# Substitutions in a nanobody designed against shikimate kinase

The target is a bacterial shikimate kinase.

Target sequence: MVKSLILVGYMGCGKSTLGSLISEVNSLPYIDLDKYIELKENTSIVKMFDDNGELFFRKKERFYLEQIFMKPHPLIISLGGGTPCYFDNIDFLNLNDQVLTIFLKTSPKELAKRLYKKKDNRPMISHLKSEQELHDYIAKHLYERLPYYLKAKKTIITDKKTIKSLVDEINLLLT

Starting nanobody sequence: QVQLQESGGGLVQPGGSLRLSCAASGTIIDKYIYGWYRQAPGKERELVASIWSNGFTNYAESVEGRFTISRDNVKNTLYLQMNSLKPEDTAMYYCRDNRSGSWGQGTQVTVSS

Backbone model:
């Protein structure tokens, strides 16, 4: 029986790209949690933070995470980079026998390279002036989040692998 | 084997109250059974309220302030106190074992003027 897939990892690790491709290959529904929340709330996450603060958003995020889990399985979900790091969210996900959580582990060097090219689209990092400054920010921030990411049932290292190789590796875990 | 028995539904007038119970066996209420869900005719099943092992609660906006979720770990039972009921609350109400994905049979709540 194919399990539902939940992709966990830092921003820039490829959750959305891989989630979408795996959805196409397996003909399974794909949900990007952040986009789902924005659709249901009819507003952006940035605006939710600005208007109501982070705790408000994190409570909404957990509510919608619980709601998605009542949907028919199997399905594929990519989480926000912070989602597993709040409340007991990762433990909640891991209790479901029909769910496989995968941490997509990308090195700080590779993350910095990817994110620096697009930093102006990301308010958290748009002020950083160099790839090295971004790398140092990411290394510190990832270190704080790593204990939560490592709670995922499986870890896949993404560095030096093609997207096709990663899709194949994940598909073997789903069977 | 997980067994979930919802009860306490019925017909009430707008503004009335009901208390739903979900009695569970073959599972652990404060670990795997912590949410009430409802499904109105022609609609998707939706989360109404949840209570976590640490006692934190979360509610749909449509019921906030009117519904209260609670549990009794000794009786292995989850509760939903529903006050100030509206016709929009008419639905089949369910609890769910989140480990296995099993649902109870549900209990019907009908709010009719």
């Amino acid at each position: 029986m194919v399990k539902s897939l939940i992709l966990v990892g830092y921003m820039g690790c490829g959750k959305s790209t891989l989630g979408s491709l795996i959805s196409e290959v397996n003909s399974l529904p794909y949900i990007d949690l952040d986009k789902y929340i924005e659709l249901k709330e009819n507003t952006s996450i940035v605006k939710m933070f600005d208007d109501n603060g982070e705790l408000f958003f994190r409570k909404k995020e957990r509510f919608y995470l619980e709601q998605i889990f009542m949907k028919p399985h199997p399905l594929i979900i990519s989480l926000g980079g912070g989602t597993p790091c709040y409340f007991d969210n990762i433990d909640f996900l891991n209790l479901n026998d029909q769910v496989l959580t995968i941490f997509l582990k990308t090195s700080p060097k590779e993350l910095a390279k990817r994110l620096y090219k697009k930093k102006d689209n990301r308010p958290m990092i748009s002020h950083l002036k160099s790839e090295q400054e971004l790398h140092d920010y990411i290394a510190k921030h990832l270190y704080e989040r790593l204990p939560y990411y490592l709670k995922a049932k499986k870890t896949i290292i993404t560095d030096k692998k093609t997207i096709k190789s990663l899709v194949d590796e994940i598909n073997l875990l789903l069977t | 084997q997980v067994q979930l028995q919802e009860s306490g539904g019925g017909l009430v007038q707008p503004g009335g109250s009901l208390r739903l119970s979900c009695a569970a066996s073959g599972t652990i209420i404060d670990k795997y059974i912590y949410g009430w869900y409802r499904q109105a005719p022609g609609k998707e099943r939706e989360l109404v309220a949840s209570i976590w092992s640490n006692g934190f609660t979360n509610y749909a906006e449509s019921v906030e302030g009117r519904f209260t979720i609670s549990r009794d770990n000794v009786k292995n039972t989850l509760y939903l106190q529903m006050n100030s009921l509206k016709p929009e609350d008419t639905a089949m109400y369910y609890c769910r074992d989140n480990r296995s994905g099993s649902w109870g049979q549900g209990t019907q709540v009908t709010v009719s003027s």

All structures and outcomes described here are predictions from a structural model, plausible but untested by experiment.

## 1. I33S/N98Y

The first mutant combines I33S in CDR1 with N98Y in CDR3 (numbering runs sequentially along each chain, not by an antibody scheme). It scores above the starting design and becomes the parent.

Binder Asn98 only grazes target Asn96. Tyr98 hydrogen-bonds to target Glu66, packs against Glu66 and Phe92, and makes a backbone hydrogen bond to Asn96. Tyrosine plausibly suits this site because it offers both an aromatic ring and a hydrogen-bond donor. Binder Ser33 also rests on target Phe92, whereas Ile33 has no lasting contact. Elsewhere, binder Tyr34 leaves that phenylalanine, while framework Tyr37 and Arg45 gain hydrogen bonds with target Glu66 and Gln67, respectively. The two substitutions arrive together, so neither can take sole credit.

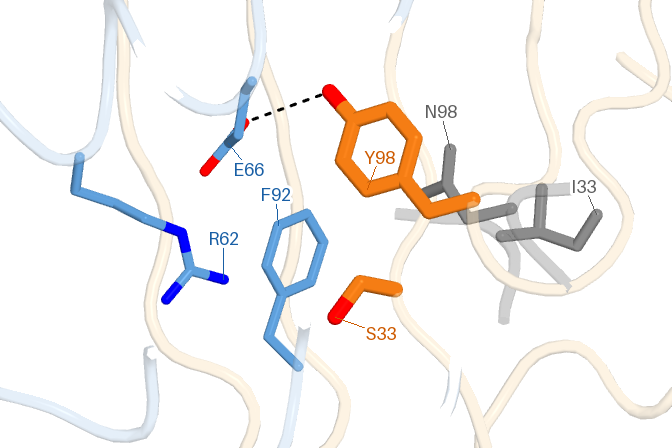
N98Y and I33S are shown with target Arg62, Glu66 and Phe92, with old side chains in gray, new ones in orange and target residues in blue. Here and below, any dashes link polar atoms that lie close in one sampled model; the text counts only contacts that most of the models share.

## 2. W52I/G101L

Pairing W52I in CDR2 with G101L in CDR3 is predicted to be harmful, and the parent is kept.

Like the tryptophan it replaces, binder Ile52 lies against target Arg62 and Phe87, but it cannot donate a side-chain hydrogen bond to Glu66. Binder Leu101 reaches target Phe69, His73 and Gln98, where glycine only brushes Gln98. Binder Ser33 trades target Phe92 for hydrogen bonds to Arg62 and Asp88, and framework Arg45 and Leu47 lose their backbone bonds to target Gln67. The new contacts apparently fail to repay the lost ones.

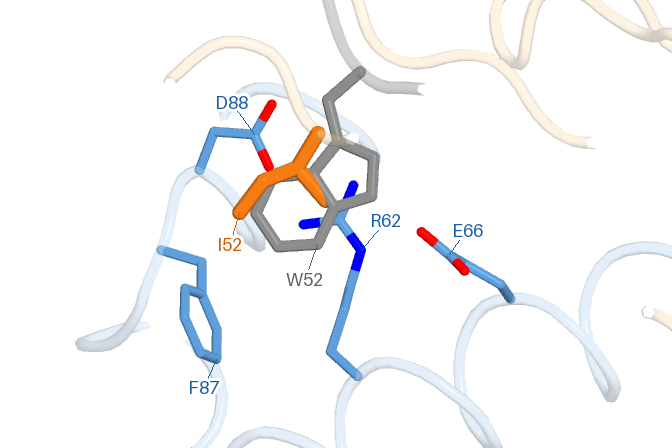
W52I is shown with target Arg62, Glu66, Phe87 and Asp88.

## 3. N58D/G101F

With N58D in CDR2 and G101F in CDR3, the mutant scores far below the parent and is dropped.

Binder Asn58 packs against target Phe63, whereas Asp58 merely skims target Gln67. Binder Phe101 spreads across target Phe69, His73, Asn96, Gln98 and Val99, and the nanobody docks differently. Either the new charge or the added bulk could be responsible.

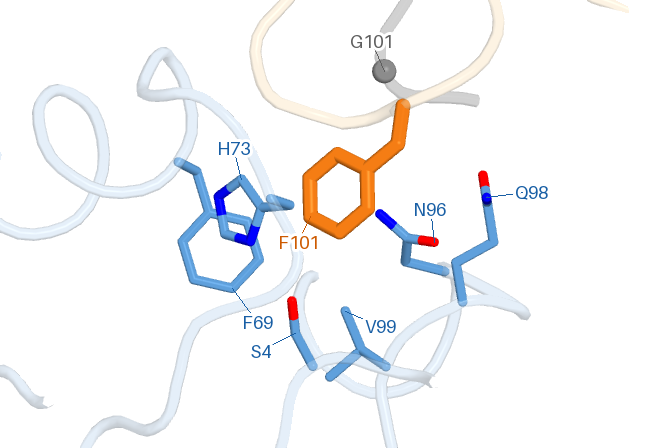
G101F is shown with target Phe69, His73, Asn96, Gln98 and Val99.

## 4. Y98L

The single substitution Y98L is strongly disfavored by the calculation, so Tyr98 stays.

The mutant cannot be placed reliably on the target, leaving no new contacts to inspect. Leucine remains hydrophobic but lacks the ring and hydroxyl with which tyrosine meets target Phe92 and Glu66. Hydrophobicity alone seems insufficient here.

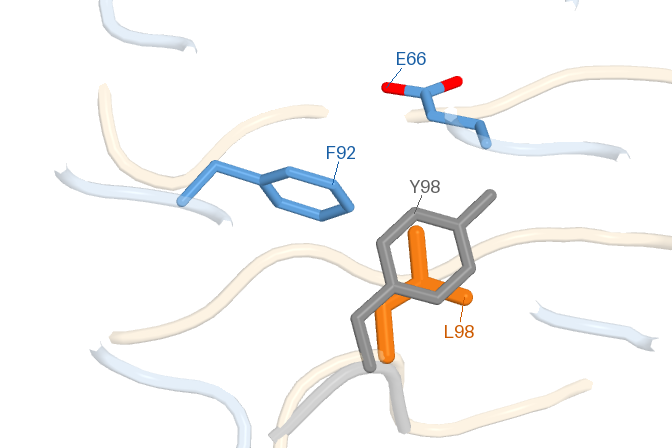
Y98L is shown with target Glu66 and Phe92.

## 5. S50A/Y98P

A nanobody carrying S50A in CDR2 and Y98P in CDR3 is expected to be a much weaker binder, and neither substitution is kept.

In the parent, both Ser50 and Tyr98 hydrogen-bond to target Glu66. Neither new side chain can do so, and proline also constrains the loop backbone. No dependable binding geometry emerges, so these explanations rest on chemistry alone.

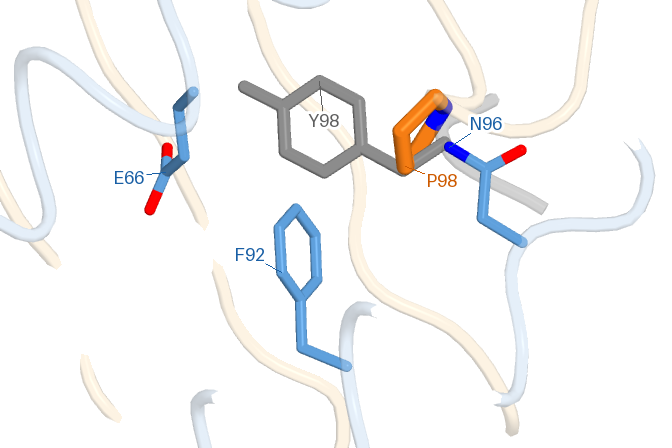
Y98P, superimposed on the parent's pose, is shown with target Glu66, Phe92 and Asn96.

## 6. S53A/R99K

Together, S53A in CDR2 and R99K in CDR3 are predicted to be helpful, and both pass into the new parent.

Binder Ala53, like serine, makes only glancing contact with target Asp88. Binder Lys99 preserves arginine's salt bridge and backbone-to-backbone hydrogen bond with Asp97, in a target loop. The charge pairing survives, but the unchanged contacts do not explain the gain.

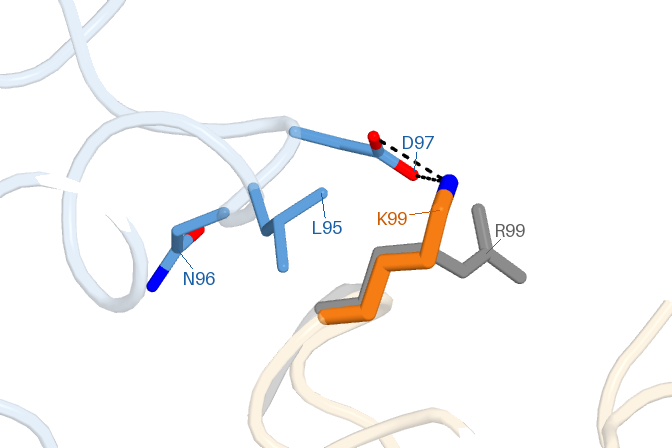
R99K is shown with target Leu95, Asn96 and Asp97.

## 7. W52F/Y98Q

The W52F/Y98Q mutant scores far below the parent and is set aside.

Binder Phe52 still covers target Arg62 and Phe87 but loses the hydrogen bond to Glu66. Binder Gln98 retains a hydrogen bond to target Glu66 and contact with Phe92, yet gives up packing on Glu66 and the backbone bond to Asn96. Framework Tyr37, Arg45 and Leu47 also lose their hydrogen bonds to the target helix. Some new packing appears, including binder Phe56 against target Phe87, but it seems a poor exchange for this polar network.

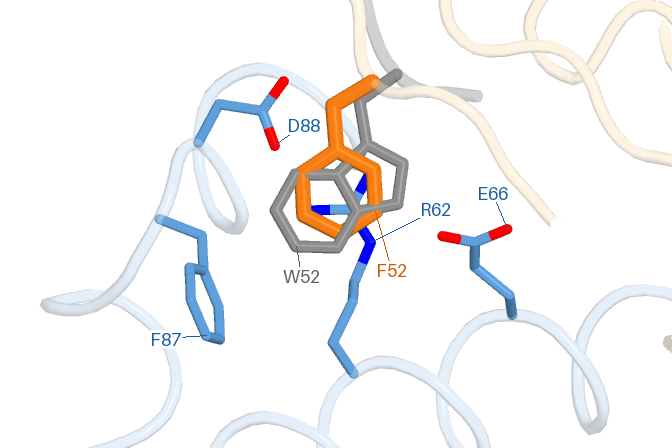
W52F is shown with target Arg62, Glu66, Phe87 and Asp88.

## 8. Y98F/K99W

The adjacent CDR3 substitutions Y98F/K99W are predicted to be very harmful, leaving the parent in place.

The model finds no convincing arrangement for the complex. Phenylalanine lacks the hydroxyl available to target Glu66, and tryptophan lacks the charge that pairs with target Asp97. Because both are removed at once, this mutant does not establish the value of either.

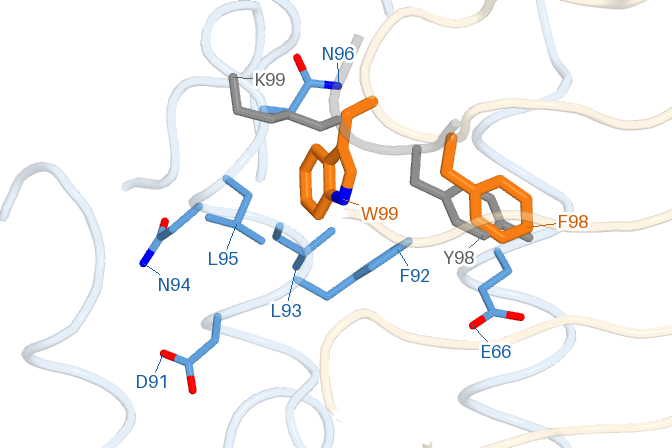
K99W and Y98F are shown with target residues including Glu66, Phe92, Leu95 and Asn96.

## 9. S50T/Y59G

In CDR2, S50T/Y59G is heavily disfavored by the calculation and is not carried forward.

The mutant's position on the target is uncertain. Threonine keeps a hydroxyl, but its extra methyl group might crowd the site where binder Ser50 bonds to target Glu66. Binder Tyr59 hardly contacts target Phe63, so any harm from glycine may come from loosening the nanobody's own structure.

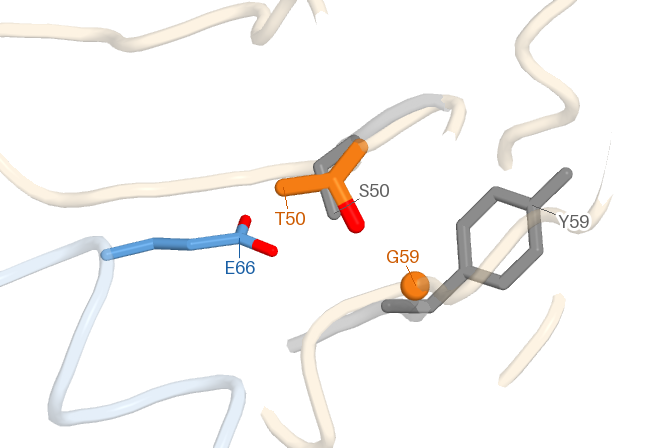
S50T and Y59G, superimposed on the parent's pose, are shown with target Glu66.

## 10. W52F/Y59F

Introducing two phenylalanines, W52F/Y59F, is expected to give a far weaker binder. The parent is retained.

Although both positions remain aromatic, no trustworthy docking results. Binder Tyr59 is marginal to the interface, making loss of the bond from binder Trp52 to target Glu66 the likelier cause, though the pair does not isolate it.

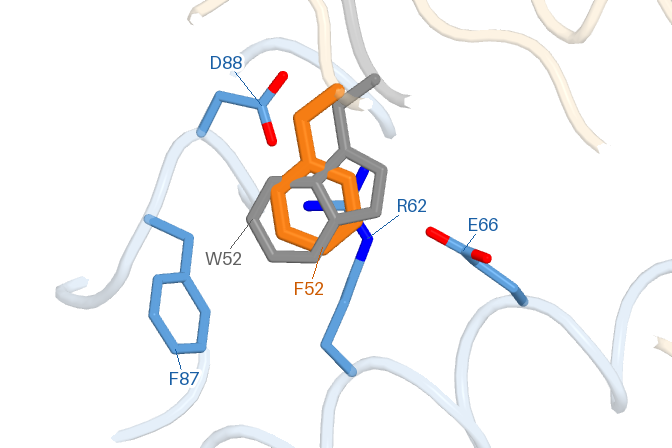
W52F is shown beside target Arg62, Glu66, Phe87 and Asp88.

## 11. G101L

On its own, G101L scores far below the parent, and Gly101 remains.

Leucine replaces a faint contact with target Gln98 by packing against Phe69, His73 and Asn96, while binder Arg45 and Arg96 settle on target Met70. However, binder Tyr98 loses its hydrogen bond to target Glu66, and binder Lys99 loses its backbone bond with target Asp97. Glycine's small size or flexibility probably lets CDR3 make those bonds. A substitution can thus add contacts locally while costing its neighbors theirs.

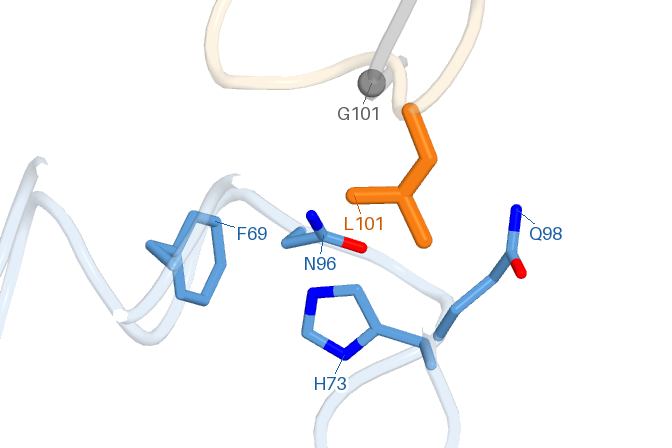
G101L is shown with target Phe69, His73, Asn96 and Gln98.

## 12. Y98R

Y98R is predicted to be severely harmful, so the parent is unchanged.

Arginine might seem a natural partner for target Glu66, yet the mutant has no well-defined placement. A flexible, charged side chain presumably cannot reproduce the fit of tyrosine against both target Glu66 and Phe92.

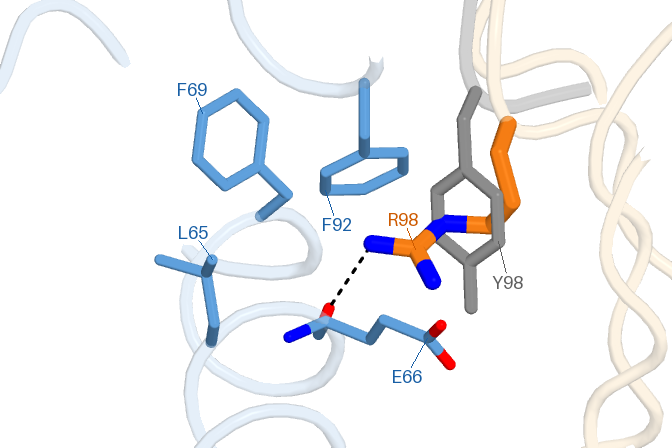
Y98R is shown with target Leu65, Glu66, Phe69 and Phe92.

## 13. N58I

The CDR2 substitution N58I is favored by the calculation, and this mutant becomes the parent.

In the outgoing parent, Asn58 hydrogen-bonds to the backbone of target Lys59 and rests on Phe63. Isoleucine forfeits that bond but packs against both target Arg62 and Phe63. A branched hydrocarbon likely suits the aromatic ring and the aliphatic stretch of arginine on this helix. Here, trading a hydrogen bond for packing appears worthwhile.

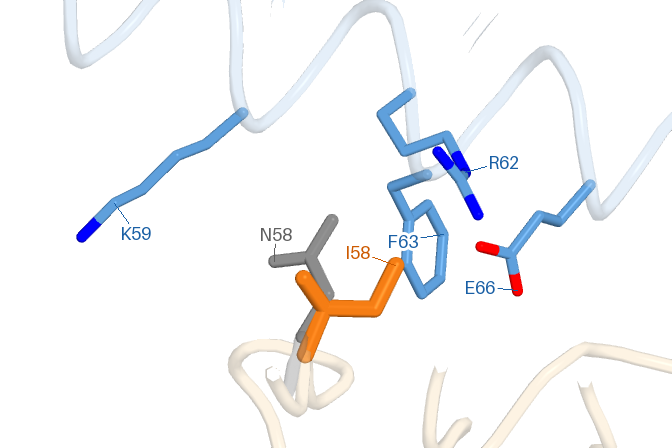
N58I is shown with target Lys59, Arg62, Phe63 and Glu66.

## 14. S50Q/Y98A

The S50Q/Y98A mutant is expected to bind much more weakly than the parent and is discarded.

It yields no credible model of the complex. Alanine removes the ring and hydroxyl that meet target Phe92 and Glu66, while glutamine may be too long to reproduce the bond from binder Ser50 to that glutamate. Their separate costs are unknown.

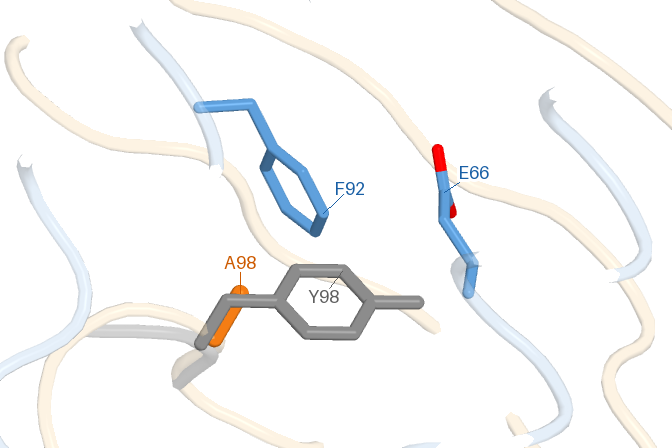
Y98A, superimposed on the parent's pose, is shown with target Glu66 and Phe92.

## 15. W52I

Made alone, W52I is strongly disfavored by the calculation, and Trp52 is kept.

Isoleucine again maintains contact with target Arg62 and Phe87 without bonding to Glu66. Backbone hydrogen bonds from binder Arg45 and Leu47 to target Gln67 disappear, as does that from binder Tyr98 to target Asn96, despite added packing elsewhere. Together with the phenylalanine mutants, this suggests that the indole's size and NH group help align the wider interface. The penalty is larger than for W52I/G101L, but the parents differ, and the contacts do not explain the gap.

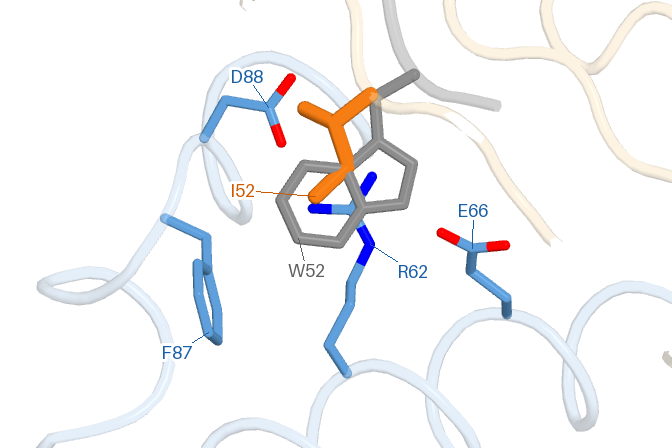
W52I is shown beside target Arg62, Glu66, Phe87 and Asp88.

## 16. F56I/Y59H

The CDR2 pair F56I/Y59H is predicted to be harmless, scoring about level with the parent, which is retained.

Neither phenylalanine nor isoleucine at binder position 56 holds a persistent target contact, and binder His59, like tyrosine, only brushes target Phe63. Their peripheral location probably explains the tolerance.

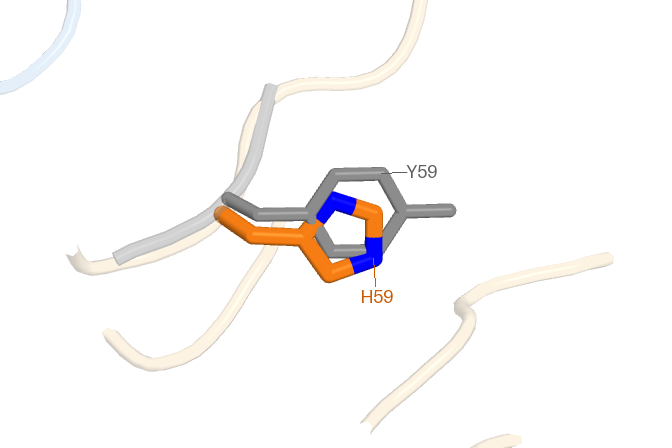
Y59H is shown with no target residue near enough to be drawn.

## The final design and what the target favors

The best design carries I33S/S53A/N58I/N98Y/R99K. It scores far above the starting nanobody, and its interface is predicted with confidence.

Final sequence: QVQLQESGGGLVQPGGSLRLSCAASGTIIDKYSYGWYRQAPGKERELVASIWANGFTIYAESVEGRFTISRDNVKNTLYLQMNSLKPEDTAMYYCRDYKSGSWGQGTQVTVSS

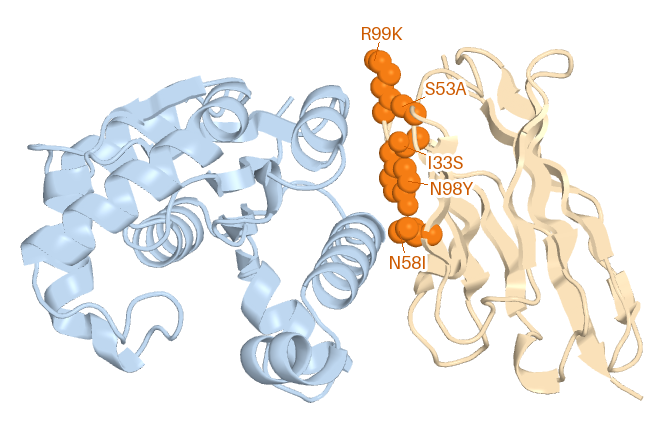
The whole final complex is shown with the target in pale blue, the binder in pale orange and side chains that differ from the start as orange spheres.

The predictions favor a binder that surrounds target Glu66 with hydrogen-bond donors: a small serine at position 50, tryptophan at 52 and tyrosine at 98. The two aromatic residues also supply packing, Trp52 against target Arg62 and Phe87, and Tyr98 against target Phe92. Binder position 58 does better with hydrophobic isoleucine than with asparagine, and a positive side chain at binder position 99 complements target Asp97.

The framework supports these loops, with Tyr37, Arg45, Leu47, Ala60 and Trp103 lining the target helix from Phe63 to Met70, and binder Glu61 pairing with target Lys60. These positions are untested by substitution. Binder positions 56 and 59 appear more permissive, accepting isoleucine and histidine together.

The predictions disfavor replacing binder Trp52 or Tyr98, or putting a bulky residue in place of Gly101. Changes to Ser50, aspartate at 58, glycine at 59 and tryptophan at 99 are also suspect, although each occurs only alongside another substitution. Added hydrophobic contact is favored only where the hydrogen bonds to target Glu66, Gln67 and Asp97 survive.